Side-chain swaps in a minibinder for a PTS EIIB domain

The target is a PTS EIIB type-2 domain-containing protein from Paenibacillus.

Target sequence: MRKIIVVCNSGLGTSIMIRMNVEALLKEFGLKAWVEHTDVTSMEAHDADLIIGSSYILDSLDSISGIEMIGLEDLIDRQYLKKMLTESTTFQLWVG

Starting minibinder: SEEEREAAERVFIRLFVDQAVDIMREQGETREEAVAELRRLLEEDLGDPELIDRTIRELRRRLQ

The two are predicted to dock like this:
Amino acid sequence: MRKIIVVCNSGLGTSIMIRMNVEALLKEFGLKAWVEHTDVTSMEAHDADLIIGSSYILDSLDSISGIEMIGLEDLIDRQYLKKMLTESTTFQLWVG
Amino acid sequence: SEEEREAAERVFIRLFVDQAVDIMREQGETREEAVAELRRLLEEDLGDPELIDRTIRELRRRLQ
């Protein structure tokens, strides 16, 4: 099963909003994936296929080998998130 | 403070209700589908049943 991890600081509202928008976009594209949130510990993200979070948080992290990271500048604008997802190499492979 | 918490909760409710309405309209969901999806999402991650109930009540009001 595809796994997307949303990385956030301790603000649960922010991660829930990103998760809500990601799940809506997956539904729009007819895709299924587990969408989970985690804090900034990199060890828990090693089994993800795709990592999403605010660019502020993700820019402060070392890259995780083989896992694409999408840094967001806007956490609410769904058209922006859709653009960022559709430009993702990982997401493009899922869509086909 | 309690005033800060209440203000944060009002912002939370507004943001999630606005987003749920936008998603419902863009995807052609029914009102029942939008309510069920938001409730499920919040119940999975938020440990505040009172805030969840308030958020859902506001969503239902907006969808009347």

Every structure and every change in binding described here is a prediction, not a measurement.

Round 1 tries F16R on the starting binder, and the swap is predicted to hinder binding severely. The phenylalanine, on the binder's first helix, rests against the target's I16, M17 and M20. With arginine, the binder has no reliable placement, probably because this greasy patch offers nothing to offset a buried charge. The starting design remains the running best.

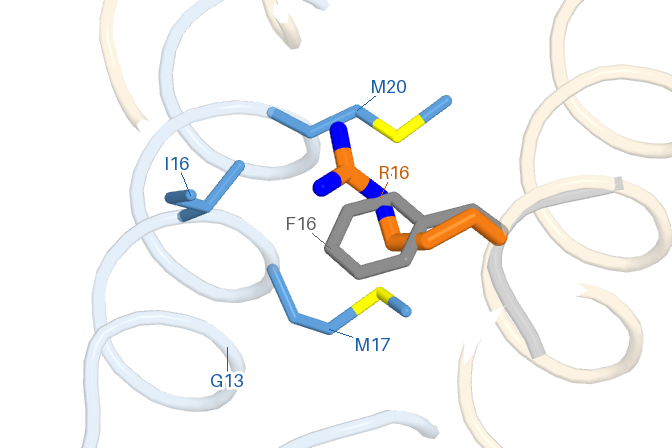
F16R laid onto the earlier design's pose, with the old side chain gray, the new one orange and target residues G13, I16, M17 and M20 blue. These views use one predicted model apiece and draw its polar contacts as dashes; the discussion ignores those that don't recur across predictions.

In round 2, the complex bearing Q19L, I23L and E29M is predicted to be far looser than with the running best. No convincing arrangement emerges, so the old contacts are the only guide. Binder Q19 hydrogen-bonds to the target's N21 and I76 backbone, I23 sits against target M20, A24 and R78, and loop residue E29 forms a salt bridge with target K27. Nonpolar replacements cannot keep those polar links, which may explain the loss.

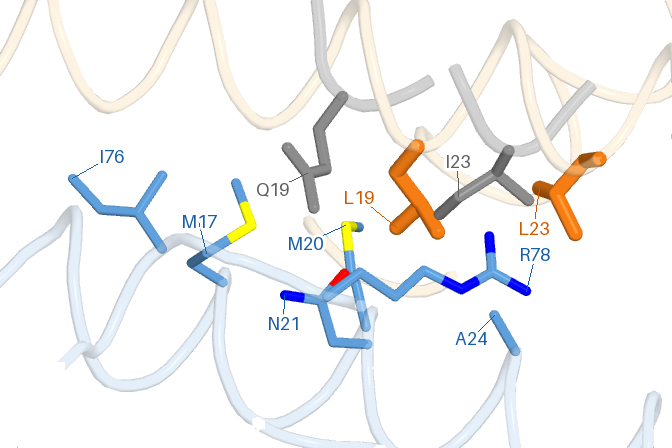
Q19L and I23L beside target M17, M20, N21, A24, I76 and R78.

With I23M and E37D in round 3, the modelled complex seems more loosely bound. Methionine keeps touching target M20 and A24 but loses R78. On the second helix, the shorter aspartate gives up the salt bridge to target K27. A new contact between binder L15 and target I76 apparently fails to compensate, and both swaps are dropped.

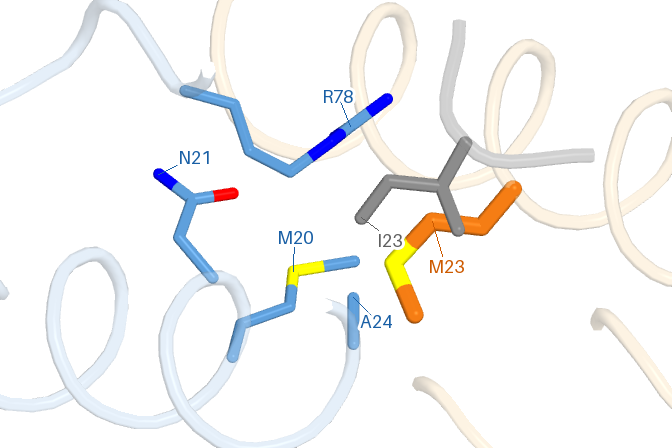
I23M with target M20, N21, A24 and R78.

Round 4 brings F16Y, D22S and Q27L, which together are predicted to help binding. Tyrosine keeps the ring against target I16, M17 and M20 while adding hydrogen bonds to the backbone of G13 and M17. Serine hydrogen-bonds to target R78, where aspartate had no lasting partner. Leucine trades a hydrogen bond to the target's A24 backbone for packing against A24, K27 and E28, a reminder that charged residues have greasy stems. Any of these could drive the gain, and all three carry forward.

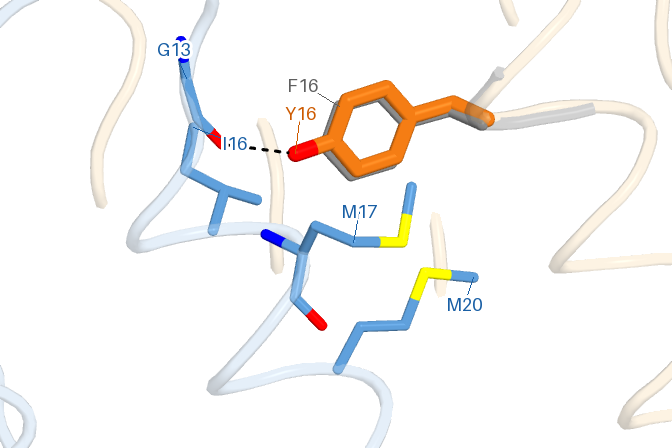
F16Y with target G13, I16, M17 and M20.

Round 5 makes S22T and E29K, and the complex is expected to be much looser than with the running best. The binder cannot be placed with confidence. Threonine adds a methyl group where serine bonds to target R78, and lysine reverses the charge that pairs with target K27. Repulsion is a plausible culprit, though neither swap is tested alone.

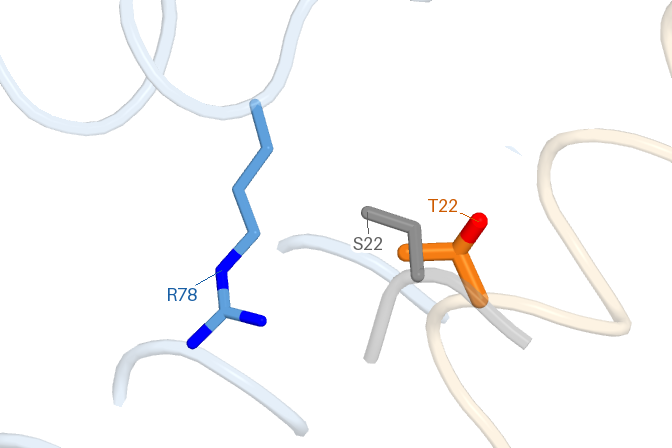
S22T beside target R78.

With Q19N and D45H in round 6, the complex seems more tightly bound in the prediction. The shorter asparagine keeps the contacts with target M17 and M20 and the hydrogen bond to N21, and bonds to R78 in place of the I76 backbone. On the second helix, histidine stays against target I16 and H37 and still bonds to H37, but replaces the salt bridge to R19 with packing and a hydrogen bond. Binder E37 also comes near the like-charged target E23. Both swaps join the running best, their separate contributions unknown.

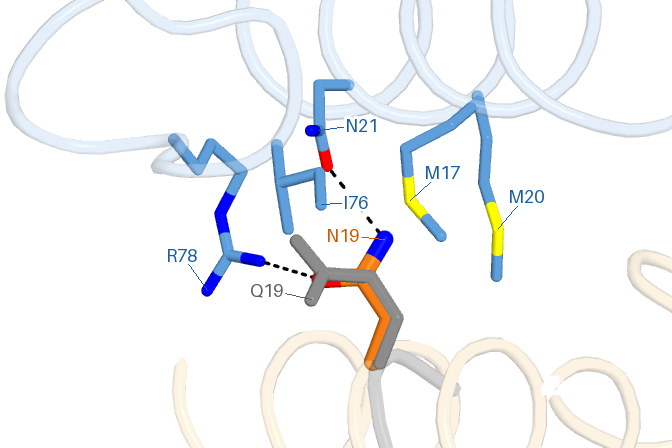
Q19N among target M17, M20, N21, I76 and R78.

Round 7's pair, E26S and H45W, is computed to be binding-neutral. Serine loses glutamate's salt bridge to target R78 and hydrogen bond to Q79, but also removes a negative charge near target E28. Tryptophan extends histidine's footprint to target S15 while giving up the hydrogen bonds to R19 and H37. Gains and losses may cancel, and the running best stands.

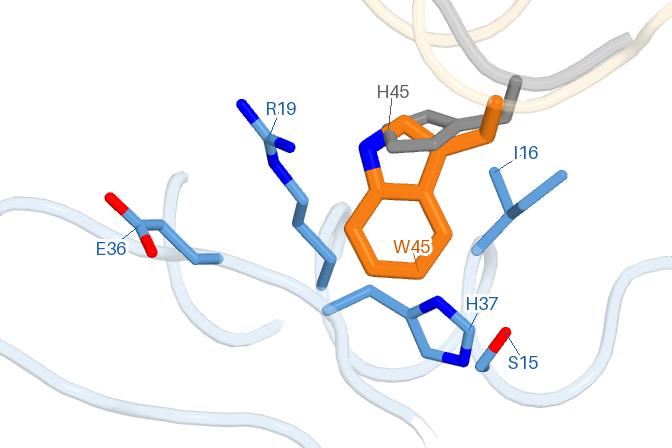
H45W with target S15, I16, R19, E36 and H37.

In round 8, the binder bearing I23L and L38M is predicted to form a far looser complex than the running best. The original residues meet target M20 from different helices, and the variant finds no trustworthy fit. Both replacements are still hydrophobic, which suggests that shape matters around this methionine.

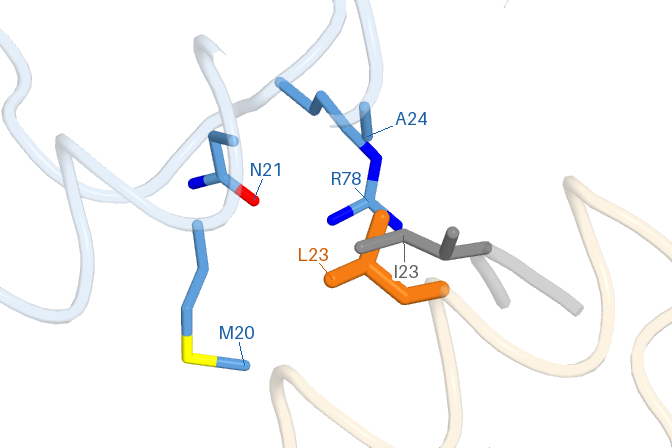
I23L with target M20, N21, A24 and R78.

With L38I and L41F in round 9, the modelled complex seems much more loosely bound. Both leucines lie on the second helix and touch target M20, with L41 also against target R19. The variant's position is uncertain, but a branch closer to the backbone or a bulky ring could each upset that fit.

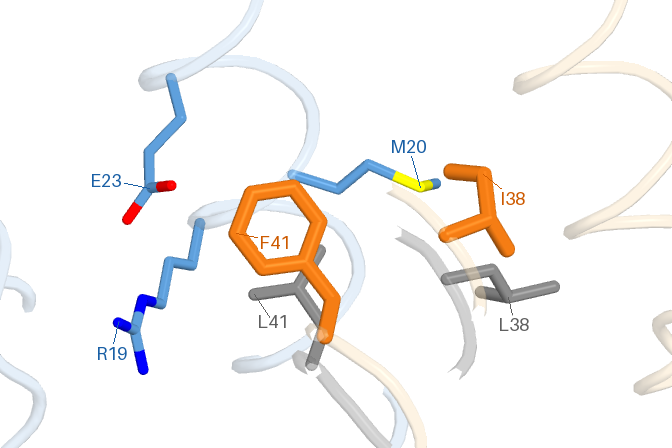
L41F and L38I beside target R19, M20 and E23.

Round 10 tests N19F alone, and it is predicted to hinder binding greatly. Phenylalanine cannot make asparagine's hydrogen bonds to target N21 and R78, and no dependable complex emerges. Along with the leucine in round 2, this suggests that the position needs a polar group, despite the target methionines next to it.

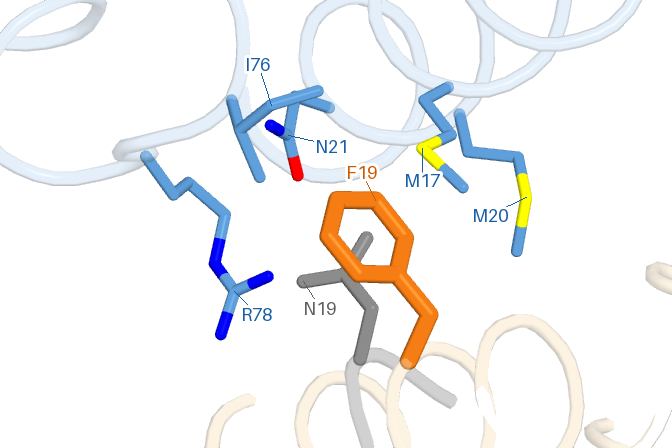
N19F among target M17, M20, N21, I76 and R78.

Round 11 makes F12L and L15V on the first helix, and the predicted complex is about as tight as with the running best. Leucine just grazes target G13, where phenylalanine has no steady contact, and valine turns a glancing touch on target M17 into proper packing. Meanwhile binder Y16 loses its hydrogen bonds to the target backbone and its contact with M20, perhaps offsetting the gain. Neither swap is kept.

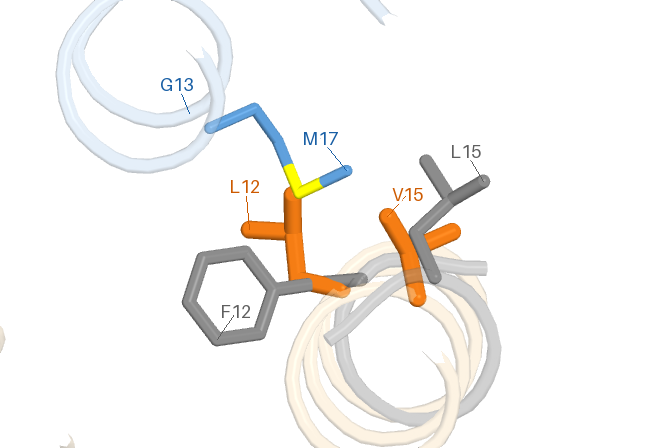
L15V and F12L with target G13 and M17.

With Y16F and I23V in round 12, the computed complex seems far more loosely bound. The binder settles into no clear position. Phenylalanine lacks the hydroxyl that bonds to target G13 and M17, and valine offers less surface to target M20, A24 and R78. The starting design does dock with F16, so the missing hydroxyl may be only part of the story.

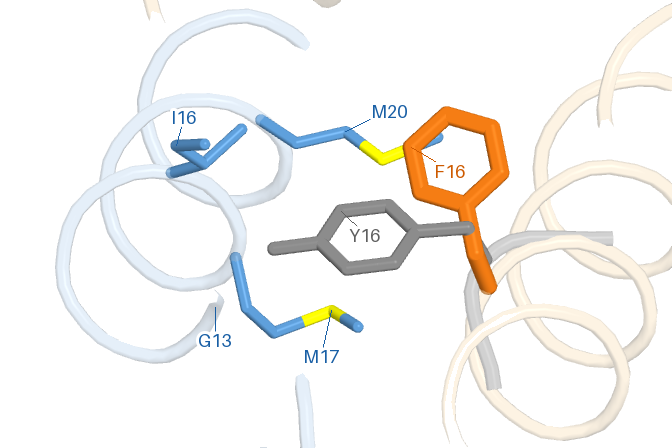
Y16F laid onto the earlier design's pose, with target G13, I16, M17 and M20.

Round 13 combines F12H, Y16F and S22Y, which are expected to hinder binding sharply. Histidine, like the phenylalanine before it, finds no stable partner. Binder F16 touches target G13, I16 and M17 but loses M20 and the backbone hydrogen bonds, while Y22 leans on target R78 without serine's hydrogen bond. Elsewhere, binder E26 parts from target R78 and E28, and H45 loses its hydrogen bond to target R19. The loss of so much polar bonding may account for the drop.

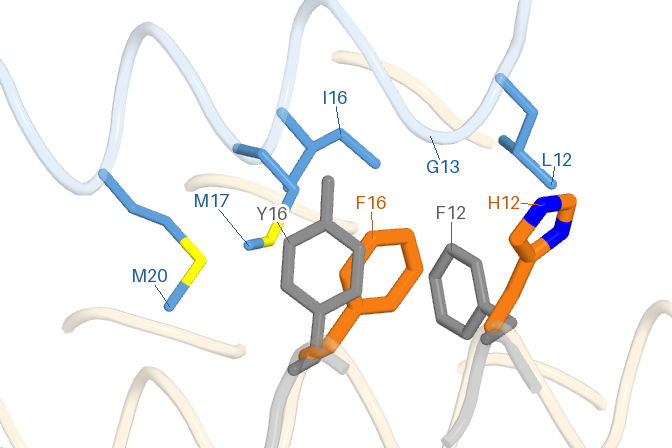
Y16F and F12H with target L12, G13, I16, M17 and M20.

In round 14, the complex bearing E26D is predicted to be about as tight as with the running best. Aspartate keeps the salt bridge to target R78 and avoids the like-charged E28, but loses the hydrogen bond to Q79. Binder L27 and L46 also slip off target A24 and I16, respectively. As in round 7, position 26 looks tolerant, and glutamate stays.

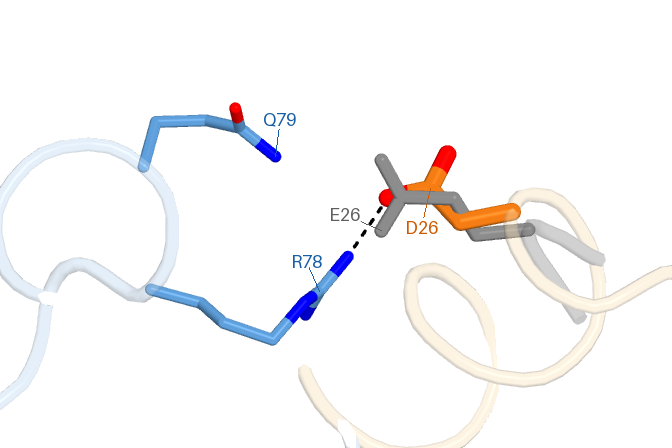
E26D beside target R78 and Q79.

With N19W, R40H and E44P in round 15, the modelled complex seems much more loosely bound. There is no credible placement, and each swap is suspect. Tryptophan puts a large ring where asparagine bonds to target N21 and R78. The others remove the salt-bridge partners of target E23 and R19, and proline may also distort the second helix.

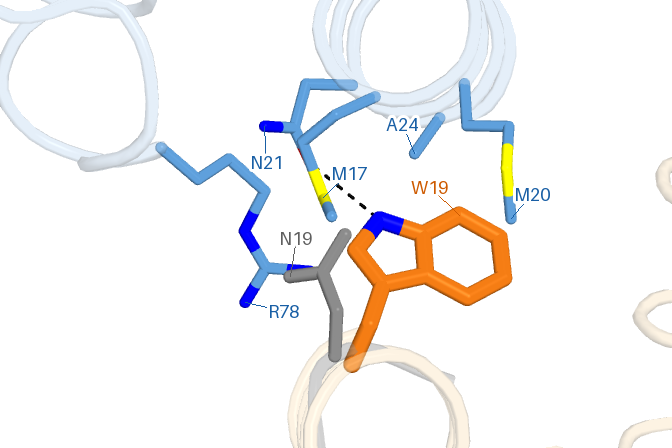
N19W among target M17, M20, N21, A24 and R78.

Round 16 tries F12Y alone, and it is predicted to help binding. Where phenylalanine makes no lasting contact, tyrosine lies against the target's loop residues L12 and G13 and the adjoining T14. Binder Y16 also picks up target L12, while losing M20 and its hydrogen bond to M17, and binder E37 is no longer close to target E23. Better coverage of the loop is a likely reason for the gain, although the new hydroxyl shows no hydrogen bond to explain the shift. The swap carries forward.

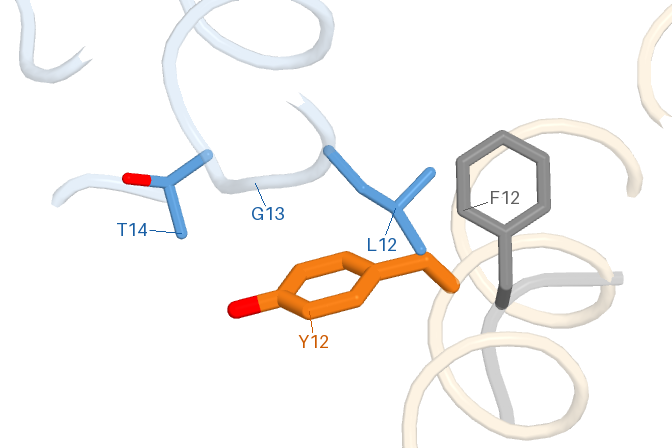
F12Y with target L12, G13 and T14.

In round 17, the binder bearing L27A and E44Y is expected to form a far looser complex than the running best. Alanine removes most of the side chain that covers target A24, K27 and E28, and tyrosine cannot replace the salt bridge to target R19. With no reliable structure to inspect, either loss could be responsible.

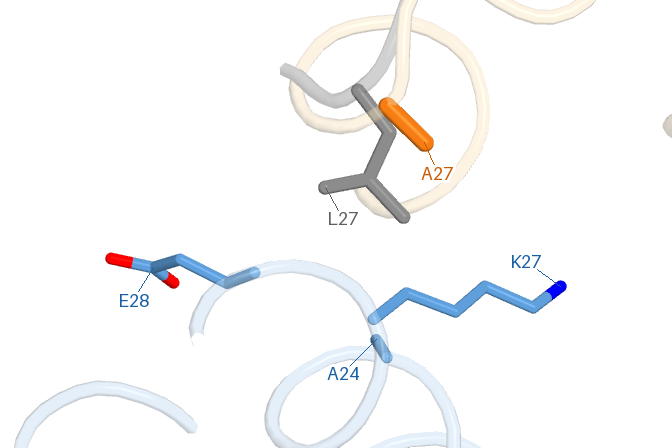
L27A laid onto the earlier design's pose, with target A24, K27 and E28.

With L41Y in round 18, the predicted complex seems more loosely bound. Tyrosine keeps leucine's contacts with target R19 and M20 and adds packing and a hydrogen bond with E23, but binder I23 loses touch with target R78. A ring here may disturb the fit of the other helix, which would also agree with round 9. Leucine stays.

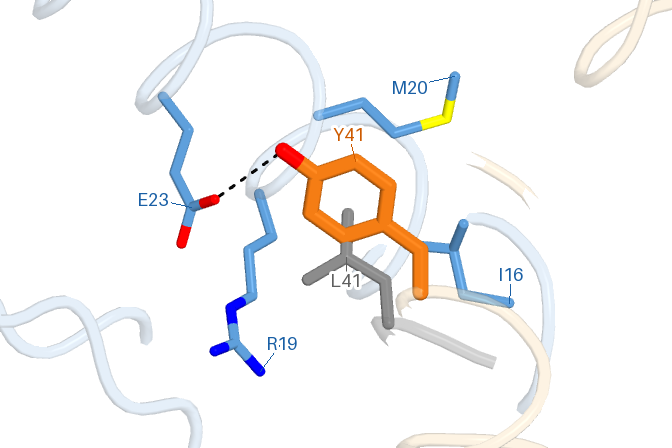
L41Y with target I16, R19, M20 and E23.

The best design overall comes from round 16 and carries F12Y, F16Y, Q19N, D22S, Q27L and D45H. Its interface is modelled with confidence, and it is predicted to bind far better than the start.

Final sequence: SEEEREAAERVYIRLYVDNAVSIMRELGETREEAVAELRRLLEEHLGDPELIDRTIRELRRRLQ

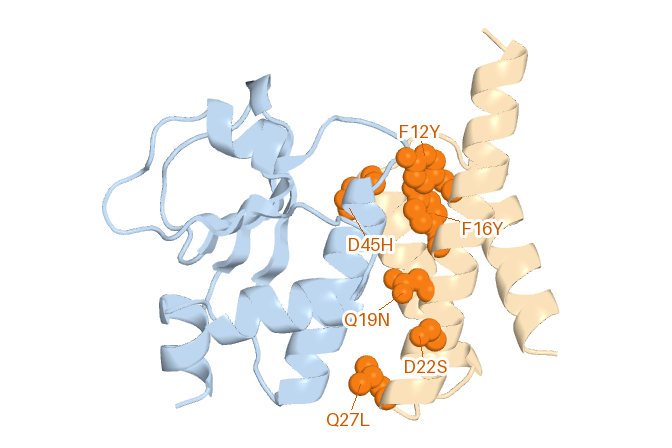
The whole final complex, with the target pale blue, the binder pale orange and the side chains that differ from the start as orange spheres.

The predictions favor a binder that surrounds target M20 with aliphatic side chains: isoleucine at 23 and leucines at 38 and 41, with another leucine at 27 covering target A24, K27 and E28. They favor tyrosines at 12 and 16 against the target's L12 and G13 loop, with Y16 also covering target I16 and M17. Of the swaps kept, only F12Y is tested alone.

Around that core, the favored binder residues are polar: asparagine at 19 for target N21 and R78, serine at 22 for R78, and histidine at 45 against I16, R19 and H37. Binder E29 and E37 pair with target K27, R40 with target E23, and E44 with target R19, while position 26 allows some latitude.

The predictions argue against arginine at 16, a greasy or bulky residue at 19 and an aromatic ring at 41. Less directly, since those swaps come in groups, they also discourage reshaping 23 or 38, shrinking 27, and giving up the salt bridges to the target's R19, E23 and K27 from positions 29, 37, 40 and 44.